The binder covers a mixed surface on the ribosomal protein S18 acetylase RimI-like enzyme from Actinomycetota. Enzymes of the RimI type acetylate the N-terminus of ribosomal protein S18. The surface has a greasy strand, a nearby patch of acidic and basic helix residues, and a loop that offers backbone groups.

Target: MTTFDCGTPALNGWLATQAVDAAKRGTAKTFVWTPIGSDTVVAYYAITPHLVAGEGLTSAQAGGLSAPVPAYLLAKLALDRSLHGQGHGAELLHDALTRIVEAAELASGRLIVVDAIDDRAVEFYRKYDFKSVAGNPRRLVIKVSTVRQALG

Starting minibinder, 93 residues: MSRAELIERVFRRAKREIRRAERRGALDLLLRSARLTADGRLRVGLSAPDPDAPPGRESELLFFFDVDPDDPDSDDYPIYAFVRISVDDVLRR

In silico complex, binder last:
Amino acid sequence: MTTFDCGTPALNGWLATQAVDAAKRGTAKTFVWTPIGSDTVVAYYAITPHLVAGEGLTSAQAGGLSAPVPAYLLAKLALDRSLHGQGHGAELLHDALTRIVEAAELASGRLIVVDAIDDRAVEFYRKYDFKSVAGNPRRLVIKVSTVRQALG
Amino acid sequence: MSRAELIERVFRRAKREIRRAERRGALDLLLRSARLTADGRLRVGLSAPDPDAPPGRESELLFFFDVDPDDPDSDDYPIYAFVRISVDDVLRR
Repeated sequence: MTTFDCGTPALNGWLATQAVDAAKRGTAKTFVWTPIGSDTVVAYYAITPHLVAGEGLTSAQAGGLSAPVPAYLLAKLALDRSLHGQGHGAELLHDALTRIVEAAELASGRLIVVDAIDDRAVEFYRKYDFKSVAGNPRRLVIKVSTVRQALG
Repeated sequence: MSRAELIERVFRRAKREIRRAERRGALDLLLRSARLTADGRLRVGLSAPDPDAPPGRESELLFFFDVDPDDPDSDDYPIYAFVRISVDDVLRR
């Protein structure tokens, strides 16, 4: 059993209680980081297929359509407190985005979506070129193509 | 020295230092990223297949090697190391 603590109770508990069931049901794909030689989880993220309603999206984001937009939800992104303060959030996000771009090579998908838990998280995602959805400032999106180009 | 030449120099050094620190001279280390951290360090990210992965399970080793871009040969080079594992792969044990 992990004593994972990222500072957000809901995220601390989700890994321990929900991630296995989500994997079994095919509702989310979860990746964990451990130190080499240890089973202790120090970071994780979860990815799920998603559809985004066209409301609040720009034409560039929606591809000019009002129909639901195929996407990937980066549903969880969490670092244990032991990793805070050294820029590892950027590395975890980079790892998650790489996995999503790889999935999109096989399955398509236009947007990557995050739901930020607070304004600090909004600032974090904006630093990496995510843009807030109109009318929902804590939901942010970026095009898969933009991320693919940035990853190189 | 150009940015590309600096990154390549740091990548070669990172491979040597990581292989030595892990006592694994044969790790197949690939460059995955290079970025400046908030405090001005050049962080080079590398990955390798995990040689200790059980049969039928895929995991990767992730390394982050930090240097001063103005003194890339200094002794001050933190290494951060992790294993990335899929929860699905854990279930398949």

The target strand K29–T34 is the centre of the site. The binder's last strand runs along it, with backbone hydrogen bonds from V83 to T34 and from I85 to V32. Around it, the binder's F82, L62 and F64 cover the target's W33, while A81, L61 and F63 meet I36. On the charged side, the binder's R35 and R43 pair with E91 and R84 pairs with D95. At the other end, the binder's D88 pairs with K29.

Both the structures and the verdicts on binding here are computed; nothing has been measured. Each mutant is compared with the current lead, which at first is the starting design.

## Mutant 1: A81P

A81 sits in the binder's last strand, where its small side chain rests against the target's I36. The change swaps it for proline.

A81P on the target: probable impairment, by the model's reckoning. The starting design remains the current lead.

P81 still touches I36, and the binder's R35 gains a contact with A90. The likely problem is the proline itself, whose rigid ring and missing backbone NH suit a strand poorly.

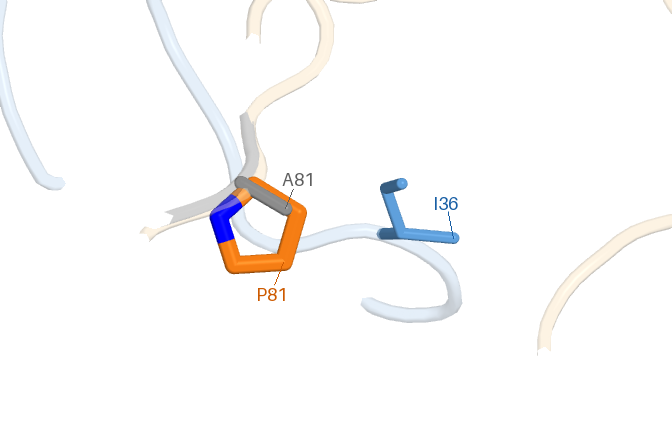
Close-up of A81P, with the old side chain gray, the new one orange and the target's I36 blue. Dashes in these pictures mark polar contacts in a single prediction; some don't hold up in repeat predictions, and the text doesn't count them.

## Mutant 2: R84Q

R84, also in the last strand, lies over the target's F31 and W33 and forms a salt bridge with D95. It also sits close to R99, a like charge. The change to glutamine removes the positive charge.

Flag on R84Q: possible affinity loss, as predicted. The lead does not change.

Q84 keeps W33 and hydrogen-bonds to D95 and R99, but it loses F31. Nearby, the binder's R32 takes up a salt bridge with D95, while R35 gives up its hydrogen bond to the backbone of G87. Probably the neutral side chain cannot make up for the charge pairing with D95, even with the clash of like charges relieved.

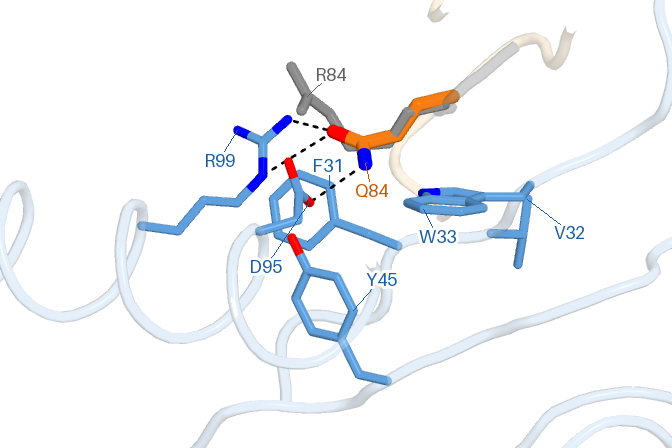
Close-up of R84Q, with the target's F31, V32, W33, Y45, D95 and R99 in blue.

## Mutant 3: F64H

F64, in the binder's third strand, packs against the target's W33 and E91. The change puts in histidine, which is still aromatic but smaller and more polar.

As long as F64H is included, the binder is predicted to underperform the current lead, so the change is dropped.

H64 holds on to W33 and E91 and adds a contact and a hydrogen bond with H88. Elsewhere, D88 loses its packing against K29. The added hydrogen bond does not appear to repay the loss of a larger, greasier ring beside W33.

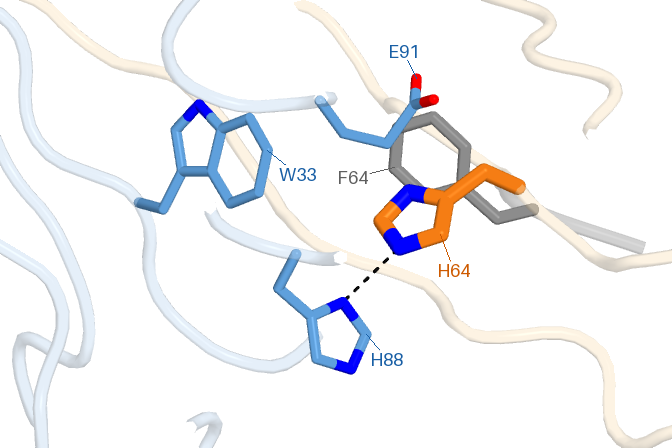
Close-up of F64H, with the target's W33, H88 and E91 in blue.

## Mutant 4: D88E

D88 lies at the start of the binder's second helix, packed against the target's K29 and salt-bridged to it. The change to glutamate keeps the charge and lengthens the side chain.

Scoring of D88E against the target places it above the current lead, a predicted gain. D88E is carried forward and becomes the current lead.

E88 keeps the salt bridge with K29. Its helix neighbours V87 and V90 now reach V32, and L91 trades K24 for M1, while F82 lets go of H88. A plausible reading is that the longer acid serves K29 while letting the helix place more greasy side chains on the target.

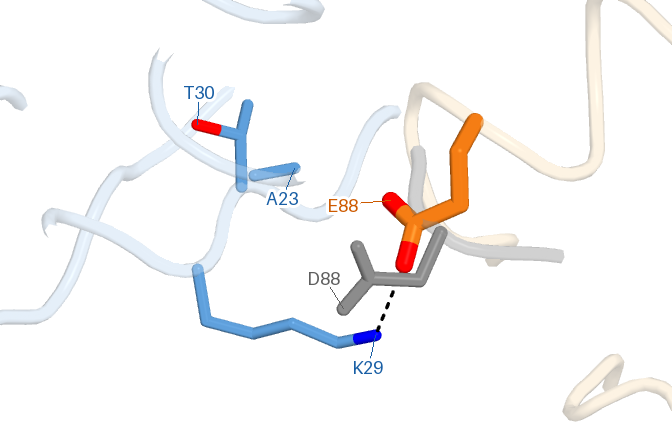
Close-up of D88E, with the target's A23, K29 and T30 in blue.

## Mutant 5: Y80E

Y80 is in the last strand. In the current lead it packs against the target's H88 and hydrogen-bonds to Q86. The change replaces the ring with a negatively charged side chain.

The Y80E variant binds the target much worse, probably; the predicted drop is large. The D88E design stays in the lead.

The model gives no reliable placement for this mutant, so there are no new contacts to read. The likely culprit is the negative charge, which takes the place of an uncharged ring.

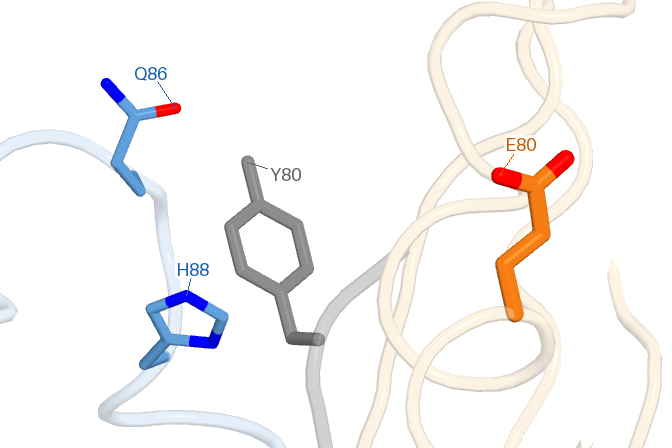
Close-up of Y80E laid onto the earlier design's pose, with the target's Q86 and H88 in blue.

## Mutant 6: I85F

I85 lines up with the target's V32 and shares a backbone hydrogen bond with it. The change gives this position a bulkier, aromatic side chain.

In terms of predicted binding, I85F is a step backward from the current lead, and it is not kept.

The backbone bond survives, and F85 packs against V32 and T34. F82 also regains H88. In exchange, V87 loses M1, A19 and V32. The larger ring probably costs the neighbouring valine more contact than it brings.

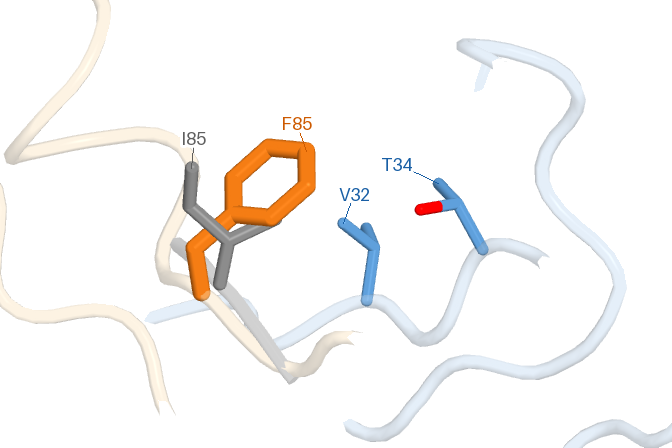
Close-up of I85F, with the target's V32 and T34 in blue.

## Mutant 7: S33P

S33 sits in the binder's first strand and touches the target's H94. The change introduces proline.

S33P on the target: probable impairment in the prediction. The lead stands.

P33 has no lasting contact with the target, and V87 loses M1. As a rigid residue without a backbone NH, proline is likely a poor fit for this strand too.

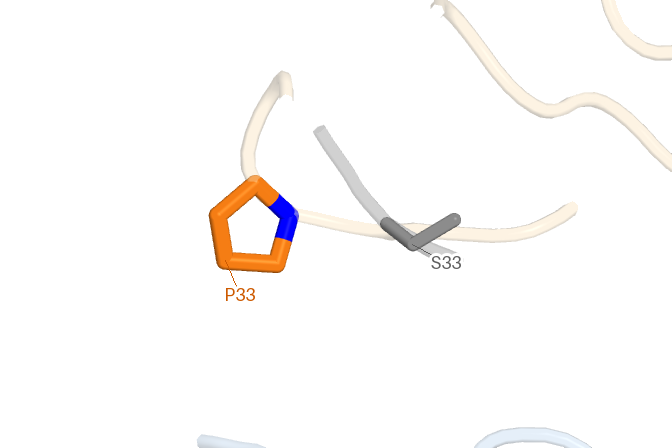
Close-up of S33P, with the old binder laid onto the new pose and no target residue close enough to be drawn.

## Mutant 8: A81I

Position 81 comes up again, with A81 still resting on the target's I36. This change keeps the side chain greasy but makes it much larger and branched.

Flag on A81I: possible affinity loss, according to the model. The current lead keeps its alanine.

I81 also packs against I36, so the direct contact is not what disappears. Next to it, F82 swaps T34 for H88. The added bulk is the probable cause, as the position seems to have little use for a bigger side chain.

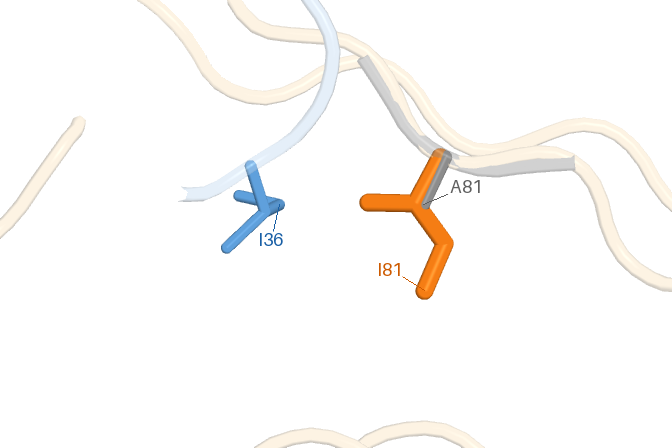
Close-up of A81I, with the target's I36 in blue.

## Mutant 9: R35W

R35, in the first strand, packs against the target's A90 and forms a salt bridge with E91. The change trades the positive charge for a large aromatic ring.

As long as R35W is included, the binder is expected to underperform the current lead. R35 stays.

W35 covers both A90 and E91, and F82 picks up H88, but R43 no longer packs against E91. Surface coverage alone is probably not enough here, since tryptophan cannot answer the negative charge of E91.

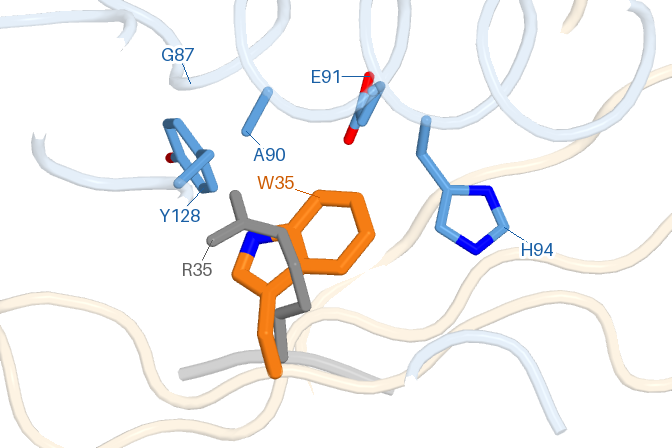
Close-up of R35W, with the target's G87, A90, E91, H94 and Y128 in blue.

## Mutant 10: I85E

I85 still pairs through its backbone with the target's V32. This change places a negative charge on the same strand position.

Scoring of I85E against the target places it far below the current lead, a large predicted loss. The isoleucine is retained.

The mutant has no trustworthy modelled pose, so its contacts stay unknown. A charged side chain beside greasy V32 is the likely difficulty.

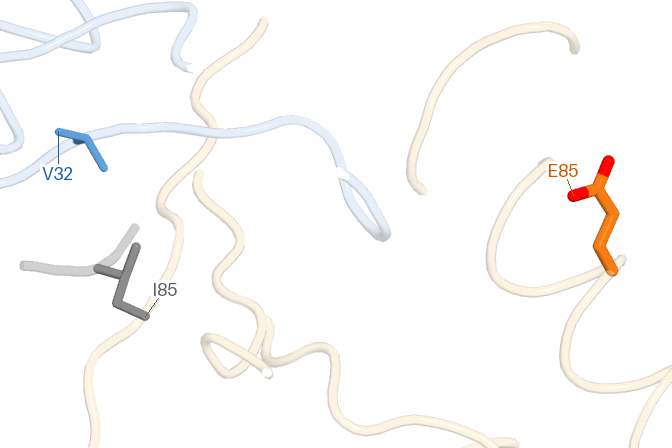
Close-up of I85E laid onto the earlier design's pose, with the target's V32 in blue.

## Mutant 11: S86A

S86, near the end of the last strand, packs against the target's F31. The change to alanine removes only the hydroxyl.

The S86A variant binds the target much worse, probably, with a large predicted drop for so small a change. The lead is unaffected.

Again the model cannot place the mutant with confidence. The known contact with F31 does not explain the size of the loss: the hydroxyl may matter, but how is unclear.

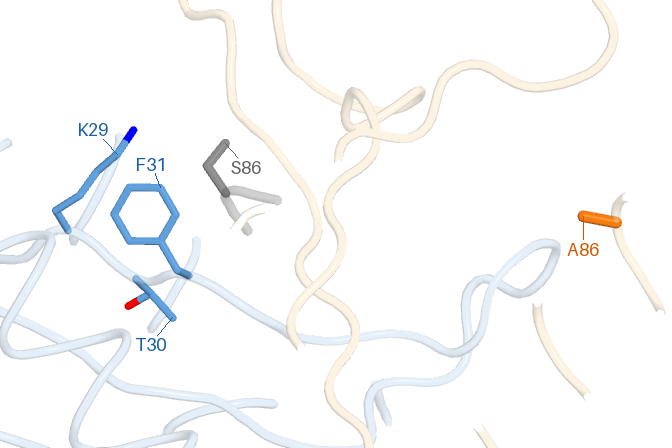
Close-up of S86A laid onto the earlier design's pose, with the target's K29, T30 and F31 in blue.

## Mutant 12: P78E

P78 comes just before the interface stretch of the last strand and has no lasting contact with the target. The change replaces a rigid, uncharged residue with a flexible, negatively charged one.

In terms of predicted binding, P78E is an improvement over the current lead. It is carried forward, so the current lead now holds D88E and P78E.

E78 makes no lasting contact either, and the only shift noted is that F82 loses T34. The contacts do not explain the gain. An effect within the binder, such as relief from proline's rigidity, is possible but not shown.

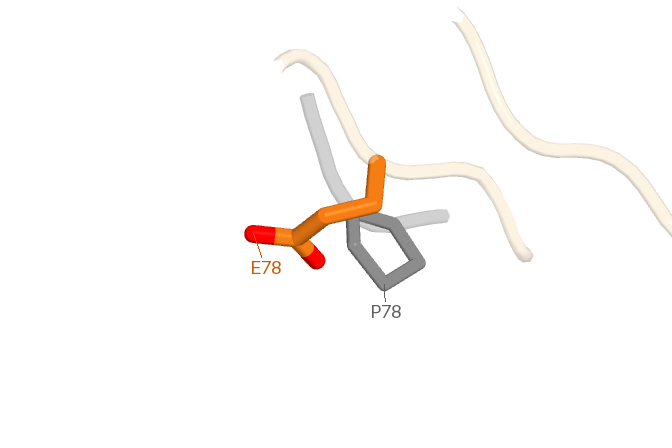
Close-up of P78E, with no target residue close enough to be drawn.

## Mutant 13: F82Y

F82 packs against the target's W33, V42 and L83. The change adds a hydroxyl to the ring.

F82Y on the target: probable wash, as modelled. The lead keeps F82.

Y82 holds all three contacts and adds packing and a hydrogen bond with H88. The polar gain is perhaps offset by the cost of burying a hydroxyl in greasy surroundings.

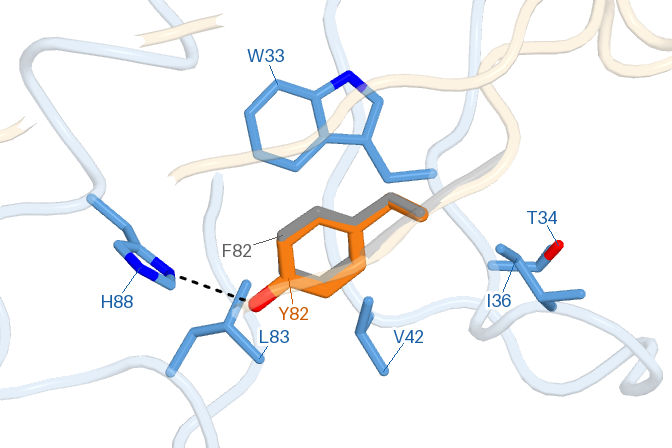
Close-up of F82Y, with the target's W33, T34, I36, V42, L83 and H88 in blue.

## Mutant 14: L91V

L91, in the second helix, reaches the target's M1 and V20. The change shortens this greasy side chain.

Flag on L91V: possible no-op for affinity, in the model's view. The current lead is left as it is.

V91 keeps V20 but gives up M1, while F82 gains H88. The smaller side chain is still greasy, which may be all that this spot needs.

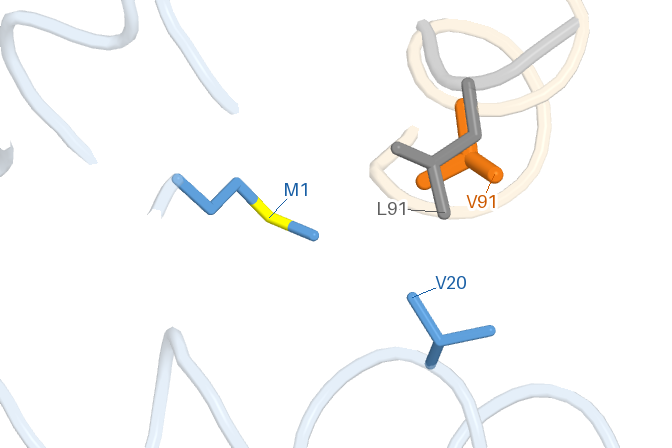
Close-up of L91V, with the target's M1 and V20 in blue.

## Mutant 15: F63W

F63, in the third strand, packs against the target's I36. The change enlarges the aromatic ring.

As long as F63W is included, the binder is predicted to fall behind the current lead. F63 remains.

W63 still packs against I36. Around it, R32 forms a salt bridge with D95, F82 meets H88 and E88 touches A23, but V87 loses M1 and V32, and V90 loses V32 as well. The extra size probably disturbs the fit of the greasy helix residues.

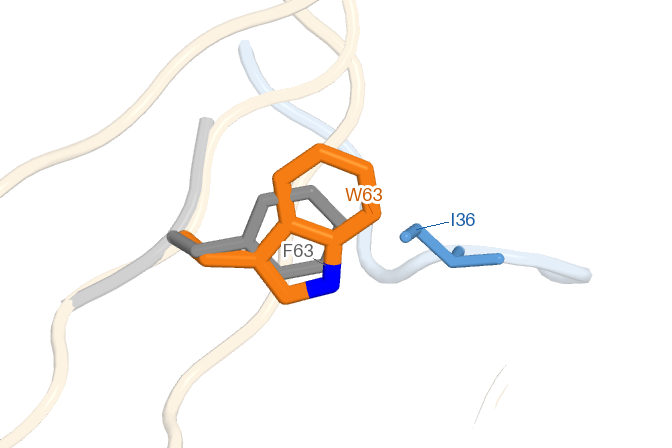
Close-up of F63W, with the target's I36 in blue.

## Mutant 16: E58Q

E58 is in a binder loop and forms a salt bridge with the target's K29. The change to glutamine keeps the size roughly the same and removes the charge.

Scoring of E58Q against the target places it level with the current lead, so no predicted difference stands out. The lead keeps E58.

Q58 has no lasting contact with the target. K29 already has a second acidic partner in E88, which may be why losing this one costs so little.

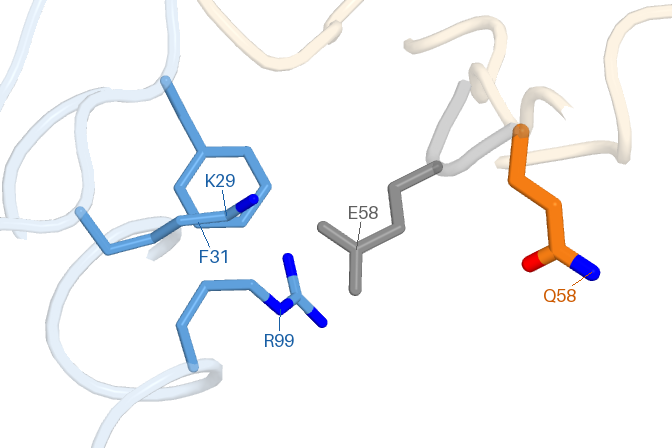
Close-up of E58Q, with the target's K29, F31 and R99 in blue.

## Mutant 17: Y80T

Position 80 returns, with Y80 packed against the target's H88. This change gives up the ring for a small, uncharged, polar side chain.

The Y80T variant binds the target about equally, probably. The lead stays unchanged.

T80 has only a marginal contact with H88, while F82 picks up T34. The ring therefore seems dispensable, which fits the idea that charge, rather than the missing ring, is what hurts Y80E.

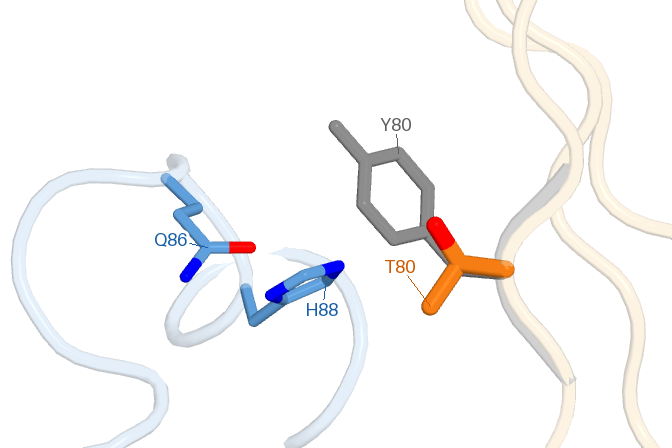
Close-up of Y80T, with the target's Q86 and H88 in blue.

## Where the design ends up

The overall best is the starting design with D88E and P78E. It is predicted to be far better than the start, and its modelled interface is a confident one.

Final design: MSRAELIERVFRRAKREIRRAERRGALDLLLRSARLTADGRLRVGLSAPDPDAPPGRESELLFFFDVDPDDPDSDDYEIYAFVRISVEDVLRR

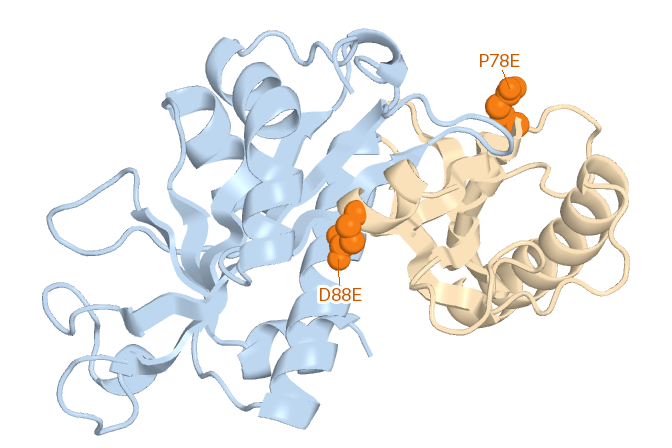
The whole final complex, with the target pale blue, the binder pale orange and the side chains that differ from the start as orange spheres.

## What this target wants from a binder

The predictions favor a binder strand that pairs with the target's K29–T34 strand and keeps its side chains close to their present size. Position 85 favors isoleucine, since both a bulky ring and a negative charge score worse. Position 81 favors alanine over proline or isoleucine. S86 is worth keeping, though the reason is uncertain.

Around W33 and I36, the predictions favor greasy side chains of the right size: phenylalanine at 63 rather than tryptophan, and at 64 rather than histidine. Position 82 accepts either phenylalanine or tyrosine, and 91 either leucine or valine.

The charged patches call for opposite charges. Arginine is favored at 35 to meet E91 and at 84 to meet D95; R43 also pairs with E91, but no change tests it. K29 favors an acid at 88, with glutamate ahead of aspartate, while the acid at 58 looks optional.

At the margins, position 80 tolerates tyrosine or threonine but not glutamate, and 33 favors serine over proline. Glutamate is preferred to proline at 78, for reasons the contacts do not show.

The things to avoid are proline at strand positions 33, 78 and 81, negative charge at 80 and 85, and extra bulk at 63, 81 and 85. A new contact is no guarantee either: several mutants gain one and are still predicted to bind worse.